Fitting a nanobody to a DUF4268 protein

A protein surface that mixes oily and charged side chains poses a chemical problem: a binder must cover the hydrophobic groups without stripping water from polar groups that it cannot pair. The site considered here, on a DUF4268 domain-containing protein from Enterobacteriaceae, spread such a mixture across helices and a neighbouring strand. All structures and binding changes described below were calculated, and none was measured.

Target sequence: MPFEVIFSQKDARIQLNISRSDAVENTWLFERLSERKTHIESQFGGMLNWRLLPERKSCQVVCAKAFDGGNKELWPDIISWMIDGMTRLEKAIRPSLQELAVELKKSGLITEGGDE

Starting nanobody sequence: QVQLVESGGGSVQAGGSLRLSCAASGNTSGIAAMGWFRQAPGKEREGVAALLIRFGFTYYADSVKGRFTVSLDNAKNTVYLQMNSLKPEDTALYYCAAWLRRPGLPDGGNRLTRYWGQGTQVTVSA

A model of the two together, with the target as the first chain:
């Protein structure tokens, strides 16, 4: 499951994390998704932070919300935000990701199984 | 409409264990997350542990990490909180919460409804 949520001391993050074992495949998927950026952000209902991490084998599409990660009183609202945001992010990205995973497999670049 | 009923609270000595249960009934097919919260006298309700069901994530407050485990029994629509190595600071009224996703709403938003249980008391003696 490439969709993740993360709590930190300064924010909560919802993200797609493209972290297959082959960095070339990860960059390819990220670049093809980025070509659909306007559509994906429209479906999500907001701006996303598109991150290529060259020293890691991963690429990310992130939405973050600032909050005090140590304040457990905020959990009811932050959990609501994360569920809503992850649901919107998955709906916005998964159709494109599924199409691109098929195209990657057809291109012969994959030596591993596809990932949804 | 979902109803949440907690059970399993009680009194225990420090170092002991309790297992809380939260049974969900009603229209439970849309539950996206369940969680445990607690409120000690004079304090605000705070998060203890949560499970995001579709995405398979579990989260714990730092103060309970390694001691508490949240789990789900899908067949019984029941979430559990296993509480080990209990401390007097864990004394509180423990609430179950559930987040339900409402399908079929117009584009432009996900609708989540949050339900709370009645609470079950946990008391940990020194």
């Amino acid at each position: 499951m490439p969709f993740e949520v993360i709590f930190s001391q300064k924010d909560a993050r919802i993200q797609l994390n493209i972290s297959r074992s082959d960095a070339v495949e990860n960059t390819w998927l990220f670049e093809r998704l980025s070509e659909r950026k306007t559509h994906i952000e429209s479906q999500f209902g907001g701006m996303l932070n598109w991150r290529l991490l060259p020293e890691r084998k991963s690429c990310q599409v992130v939405c973050a919300k600032a909050f005090d990660g140590g304040n457990k009183e905020l959990w009811p609202d932050i959990i609501s935000w994360m569920i809503d945001g992850m649901t919107r992010l998955e709906k916005a990205i998964r159709p494109s990701l599924q199409e691109l995973a098929v195209e990657l497999k057809k291109s012969g670049l994959i030596t591993e199984g596809g990932d949804e | 409409q979902v109803q949440l009923v907690e059970s399993g609270g009680g009194s225990v000595q420090a170092g002991g264990s309790l297992r809380l249960s939260c049974a969900a009934s009603g229209n439970t097919s849309g539950i996206a997350a369940m969680g445990w919260f607690r409120q000690a006298p004079g304090k605000e309700r705070e998060g203890v542990a949560a499970l995001l069901i579709r995405f398979g994530f579990t989260y714990y407050a730092d103060s309970v990490k390694g001691r508490f485990t949240v789990s789900l029994d899908n067949a019984k629509n029941t979430v559990y909180l296993q509480m080990n190595s209990l401390k007097p600071e864990d004394t509180a009224l423990y609430y179950c919460a559930a987040w339900l996703r409402r399908p079929g709403l117009p584009d432009g938003g996900n609708r989540l409804t949050r339900y709370w249980g009645q609470g079950t008391q946990v008391t940990v003696s020194a």

Residues were numbered sequentially along each chain, not by an antibody scheme. Each mutant was built from and compared with the reference, meaning the best design so far, initially the starting nanobody.

The first mutant was F55P/N110F. In the binder's CDR2 loop, Phe55 had rested on target Met1 and Met86, while Asn110 in CDR3 had only grazed target Asp84. Computed binding went down. No reliable complex emerged, so the new contacts were unknown. Proline may have removed useful aromatic surface or constrained the loop, although the replacement at 110 could also have contributed.

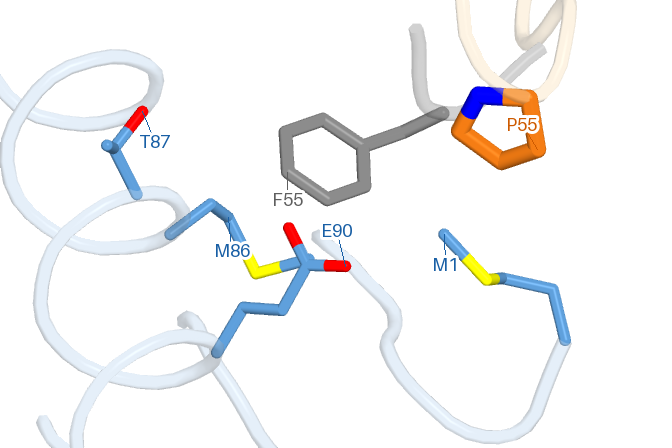
F55P is overlaid on the reference pose near target Met1, Met86, Thr87 and Glu90, with the old side chain gray, the new one orange and target residues blue. These views use one predicted model apiece and draw its polar contacts as dashes; the description keeps to bonds found in a majority of the models.

In A33F/F55I, the same phenylalanine was replaced together with binder Ala33, a CDR1 residue that had lain against target Ile83. Again computed binding fell, and the nanobody could not be placed with confidence. Isoleucine is hydrophobic but lacks a ring's reach, and a phenylalanine at 33 may have crowded the interface. The two effects could not be separated.

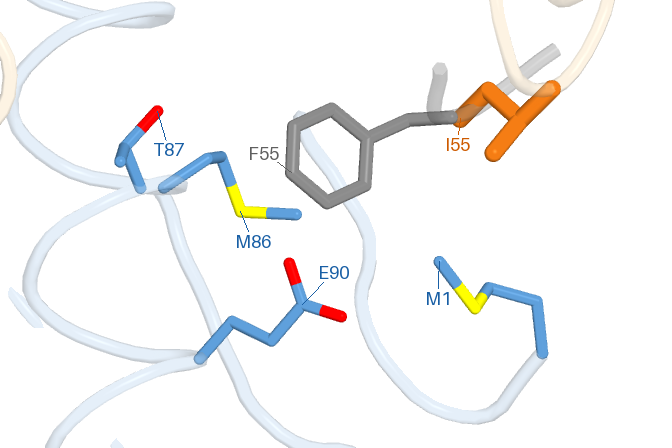
F55I is superimposed on the reference pose beside target Met1, Met86, Thr87 and Glu90.

A32V/F55G enlarged binder Ala32, another neighbour of target Ile83, and removed the side chain that had met the two target methionines. The result was a drop in computed binding, with no dependable pose. All three mutants had lost the ring at 55, which suggested that it mattered, though each carried a second replacement.

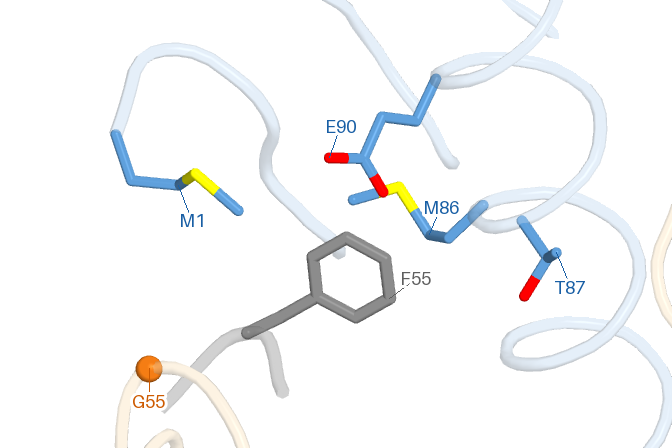
F55G is laid onto the reference pose with target Met1, Met86, Thr87 and Glu90.

A33S/Y59F added one hydroxyl and removed another. Binder Ala33 had touched target Ile83, and Tyr59 in CDR2 had contacted target Val5 and Phe7 while hydrogen bonding to the Val5 backbone. Computed binding went up, and this mutant became the reference. Ser33 still met Ile83. Phe59 gave up the hydrogen bond but kept both neighbours and also reached target Trp75 and Met82, while binder Asp62 gained a hydrogen bond to target Gln9. The ring probably settled better among hydrophobic groups without its hydroxyl, but neither replacement was tested alone.

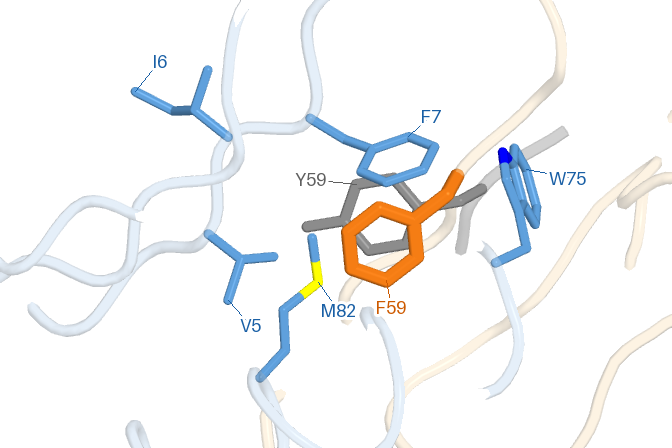
Y59F is shown among target Val5, Phe7, Trp75 and Met82.

F59Y/N110D restored the hydroxyl to the ring in that hydrophobic cluster and put an acid in place of binder Asn110, which had brushed target Asp84 and Arg88. Computed binding fell steeply. With no trustworthy structure, the cause remained open: the hydroxyl may have been costly to bury, or Asp110 may have been repelled by Asp84.

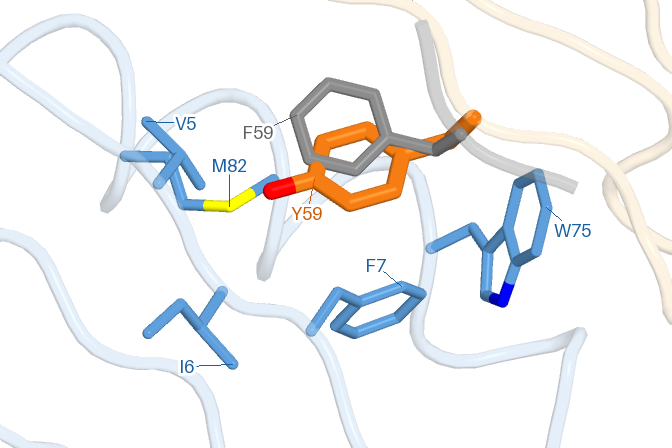
F59Y appears with target Val5, Phe7, Trp75 and Met82.

The mutant S33N/F57Y altered binder Ser33, beside target Ile83, and Phe57 of CDR2, which had lain along target Phe3, Glu4 and Val5 in the strand. A large decrease in computed binding followed, and the pose was uncertain. Both new side chains were larger and carried polar groups, so either might have fitted poorly.

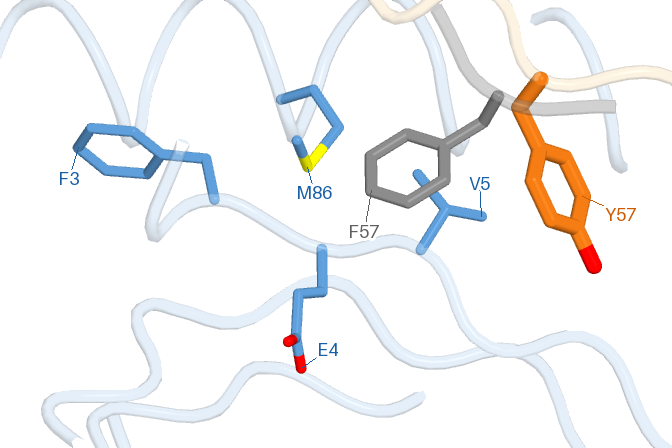
F57Y is drawn beside target Phe3, Glu4, Val5 and Met86.

R114D reversed a charge in CDR3, where Arg114 had leaned on target Pro76 and formed a salt bridge with target Asp77. Computed binding declined. Asp114 made no lasting contact with the target. Elsewhere, binder Glu44 shifted from target Glu73 to Lys72, and binder Phe59 traded target Val5 for Ile79. The likely cause of the decline was that a short acid could neither cover Pro76 nor pair with Asp77.

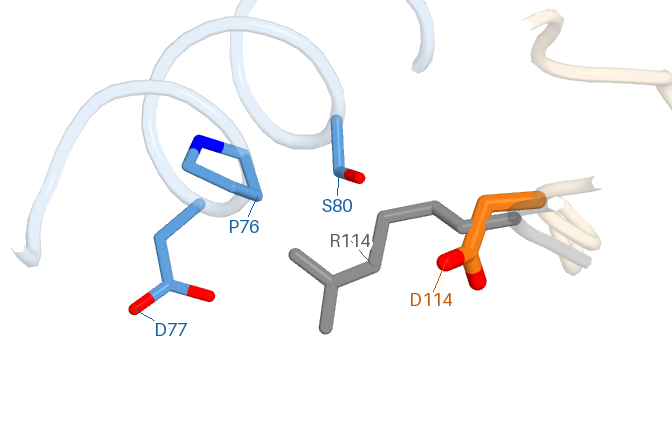
R114D is shown with target Pro76, Asp77 and Ser80.

F59E put a carboxylate where the binder's ring had met target Val5, Phe7, Trp75 and Met82. This lowered computed binding and left no convincing pose. Those hydrophobic neighbours would presumably have offered little to repay the cost of taking a charge out of water.

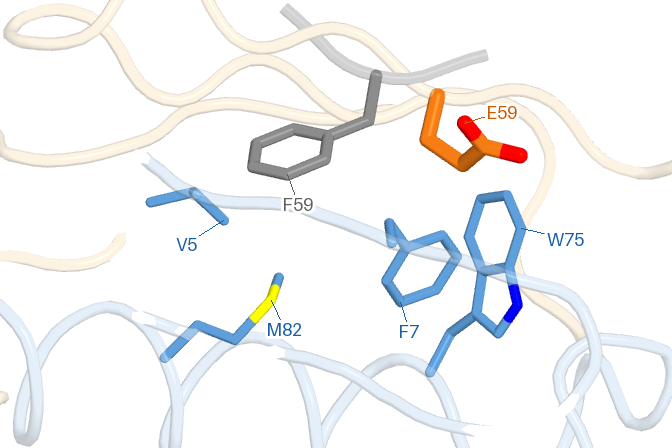
F59E is seen among target Val5, Phe7, Trp75 and Met82.

F55W enlarged the binder ring that, in the reference, touched target Met1, Met86 and Glu90. Computed binding rose sharply, and the replacement was carried forward. Trp55 lay against target Ile83 and Met86 and hydrogen bonded to Glu90. An indole probably suited this boundary because it offered both a broad face for the hydrophobic residues and an NH group for the acid.

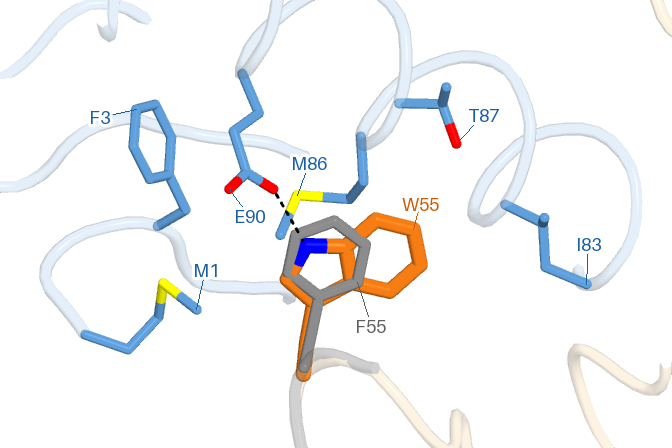
F55W is displayed with target Met1, Ile83, Met86 and Glu90.

In F57D/L112V, an acid replaced the binder ring lying along target Phe3, Glu4 and Val5, and CDR3 Leu112, which had touched target Ser80 and Ile83, was shortened. Computed binding increased, making this the new reference. Asp57 lost Phe3 but stayed against Glu4 and Val5 and hydrogen bonded to the Val5 backbone; Val112 kept the leucine's partners. Binder Leu52 moved from Ile83 to Val5, binder Arg54 and Arg101 gained packing against target Glu90 and Ile83 respectively, and the bond from binder Asp62 to target Gln9 disappeared. The new backbone bond or the repacking may have been responsible, so the credit belonged to the pair.

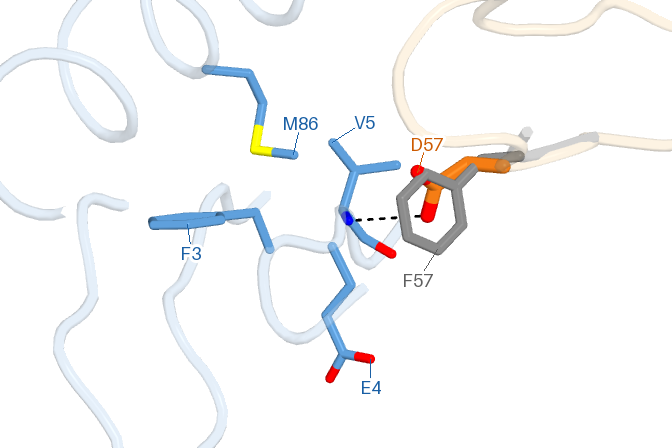
F57D is shown next to target Phe3, Glu4, Val5 and Met86.

A32P/R114L changed binder Ala32, next to target Ile83, and Arg114, which had contacted target Pro76, hydrogen bonded to its backbone and paired with target Asp77. Computed binding went down by a wide margin. Pro32 and Leu114 still touched Ile83 and Pro76 respectively, but the arginine's polar bonds were gone. As with R114D, losing the salt bridge was a plausible cause, although proline might also have strained CDR1.

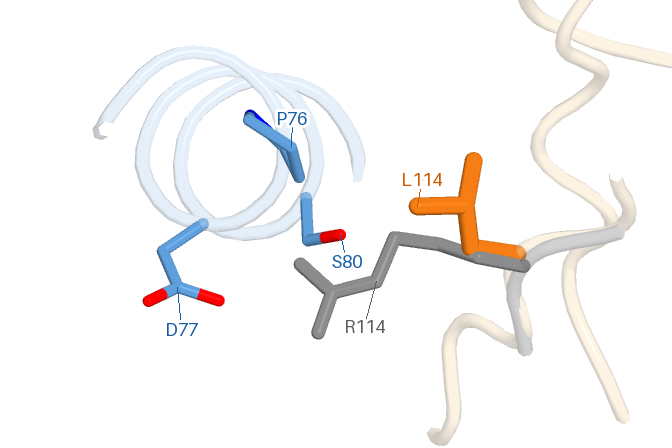
R114L appears beside target Pro76, Asp77 and Ser80.

G109L added a side chain to a CDR3 glycine that had made only glancing contact with target Asp84 and Arg88. Computed binding was essentially unchanged, and the reference was retained. Leu109 reached target Ser80 and Trp81. Binder Asp107 met target Arg88 and formed a salt bridge with target Lys91, and the backbone of binder Gly108 bonded to Asp84 as Asn110 lost its hydrogen bond there. The added contacts may have been offset by the cost of rearranging the loop.

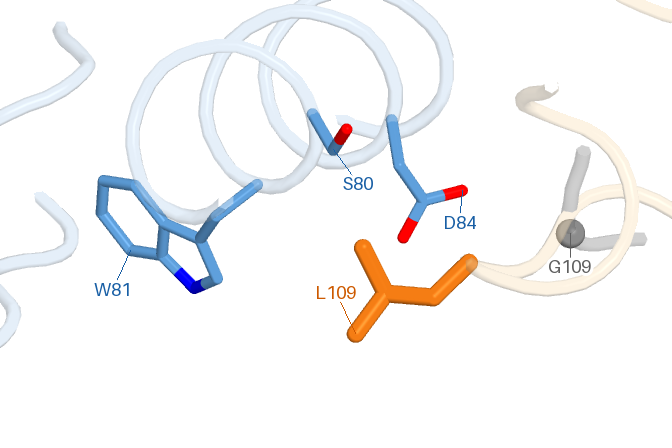
G109L is shown near target Ser80, Trp81 and Asp84, with the reference binder laid onto the mutant's pose.

S33D introduced a charge where the binder's serine had sat against target Ile83. There was a large fall in computed binding. Asp33 touched target Ile79 and Ile83, while binder Arg54 lost its packing against target Glu90 and binder Asn110 its hydrogen bond to target Asp84. Burying a carboxylate against two isoleucines was the probable penalty.

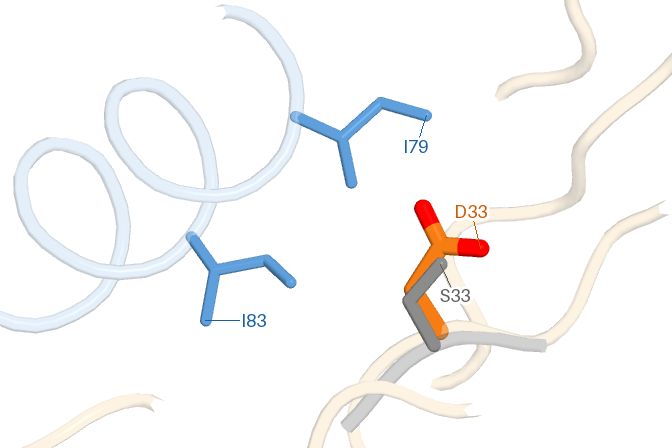
S33D is drawn with target Ile79 and Ile83.

L52K exchanged the CDR2 leucine that had contacted target Val5 for lysine. Computed binding dropped greatly, and no reliable pose was found. The charged amine would likely have lacked a partner in these largely hydrophobic surroundings.

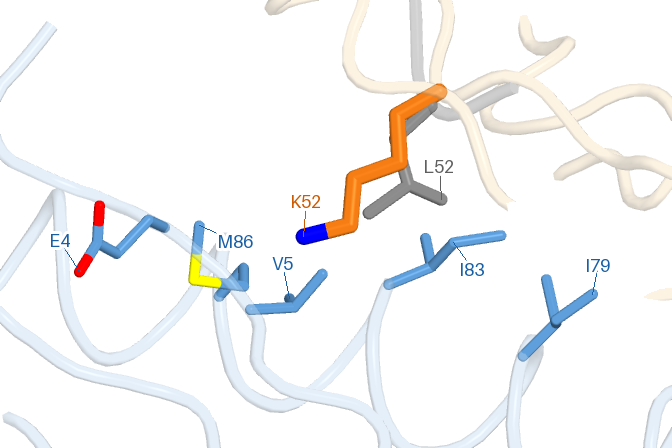
L52K is overlaid on the reference pose among target Glu4, Val5, Ile79, Ile83 and Met86.

L52I/G109E moved the branch point of that same leucine, next to target Val5, and placed an acid at binder Gly109, on the fringe of target Asp84 and Arg88. Computed binding was much lower. Ile52 only skimmed target Val5 and Met82, and Glu109 hardly reached Asp84. Also lost were the contact of binder Ser33 with target Ile83, a salt bridge from binder Glu46 to target Lys72, and the bond from binder Asp57 to the Val5 backbone. A poorer fit at 52, repulsion at 109, or both may have loosened the interface.

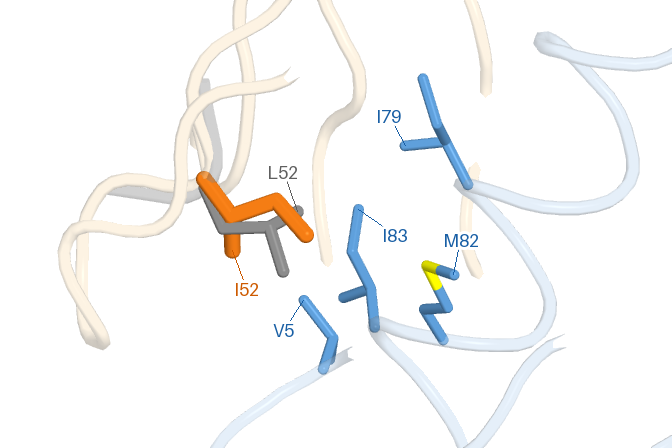
L52I is shown with target Val5, Ile79, Met82 and Ile83.

The best design overall was therefore A33S/F55W/F57D/Y59F/L112V. Its computed binding was far above that of the starting nanobody, and its interface was predicted with confidence.

Final sequence: QVQLVESGGGSVQAGGSLRLSCAASGNTSGIASMGWFRQAPGKEREGVAALLIRWGDTFYADSVKGRFTVSLDNAKNTVYLQMNSLKPEDTALYYCAAWLRRPGLPDGGNRVTRYWGQGTQVTVSA

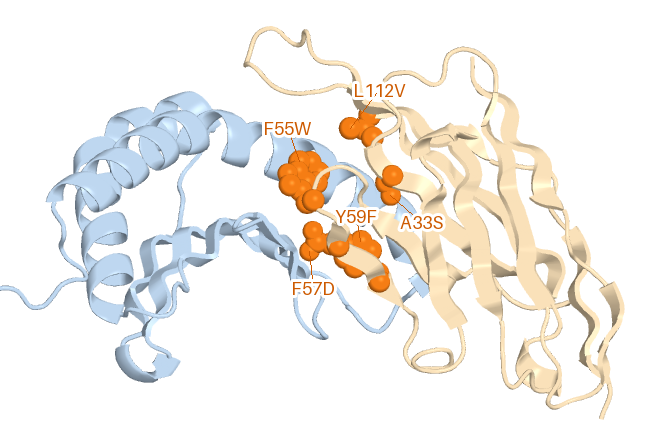
The whole final complex is shown with the target pale blue, the binder pale orange and the side chains that differ from the start as orange spheres.

Taken together, the predictions favored a binder that covered the target's hydrophobic surface, from Val5 and Phe7 to Ile83 and Met86, and paired with the polar groups around it. The clearest preferences were tryptophan at binder position 55, reaching target Glu90, and arginine at 114, facing target Asp77, along with phenylalanine at 59 and leucine at 52. Small, uncharged residues appeared to suit 32 and 33, while Asp57 and Val112 were supported only as a pair. Binder Trp99, Phe37 and Trp116 surrounded target Pro76, and binder Arg54 paired with Glu90, but these were never varied. The predictions disfavored the charges tried at 33, 52 and 59, removal of the arginine at 114 and, less certainly, loss of the aromatic ring at 55. Extra contacts from position 109 brought no computed gain.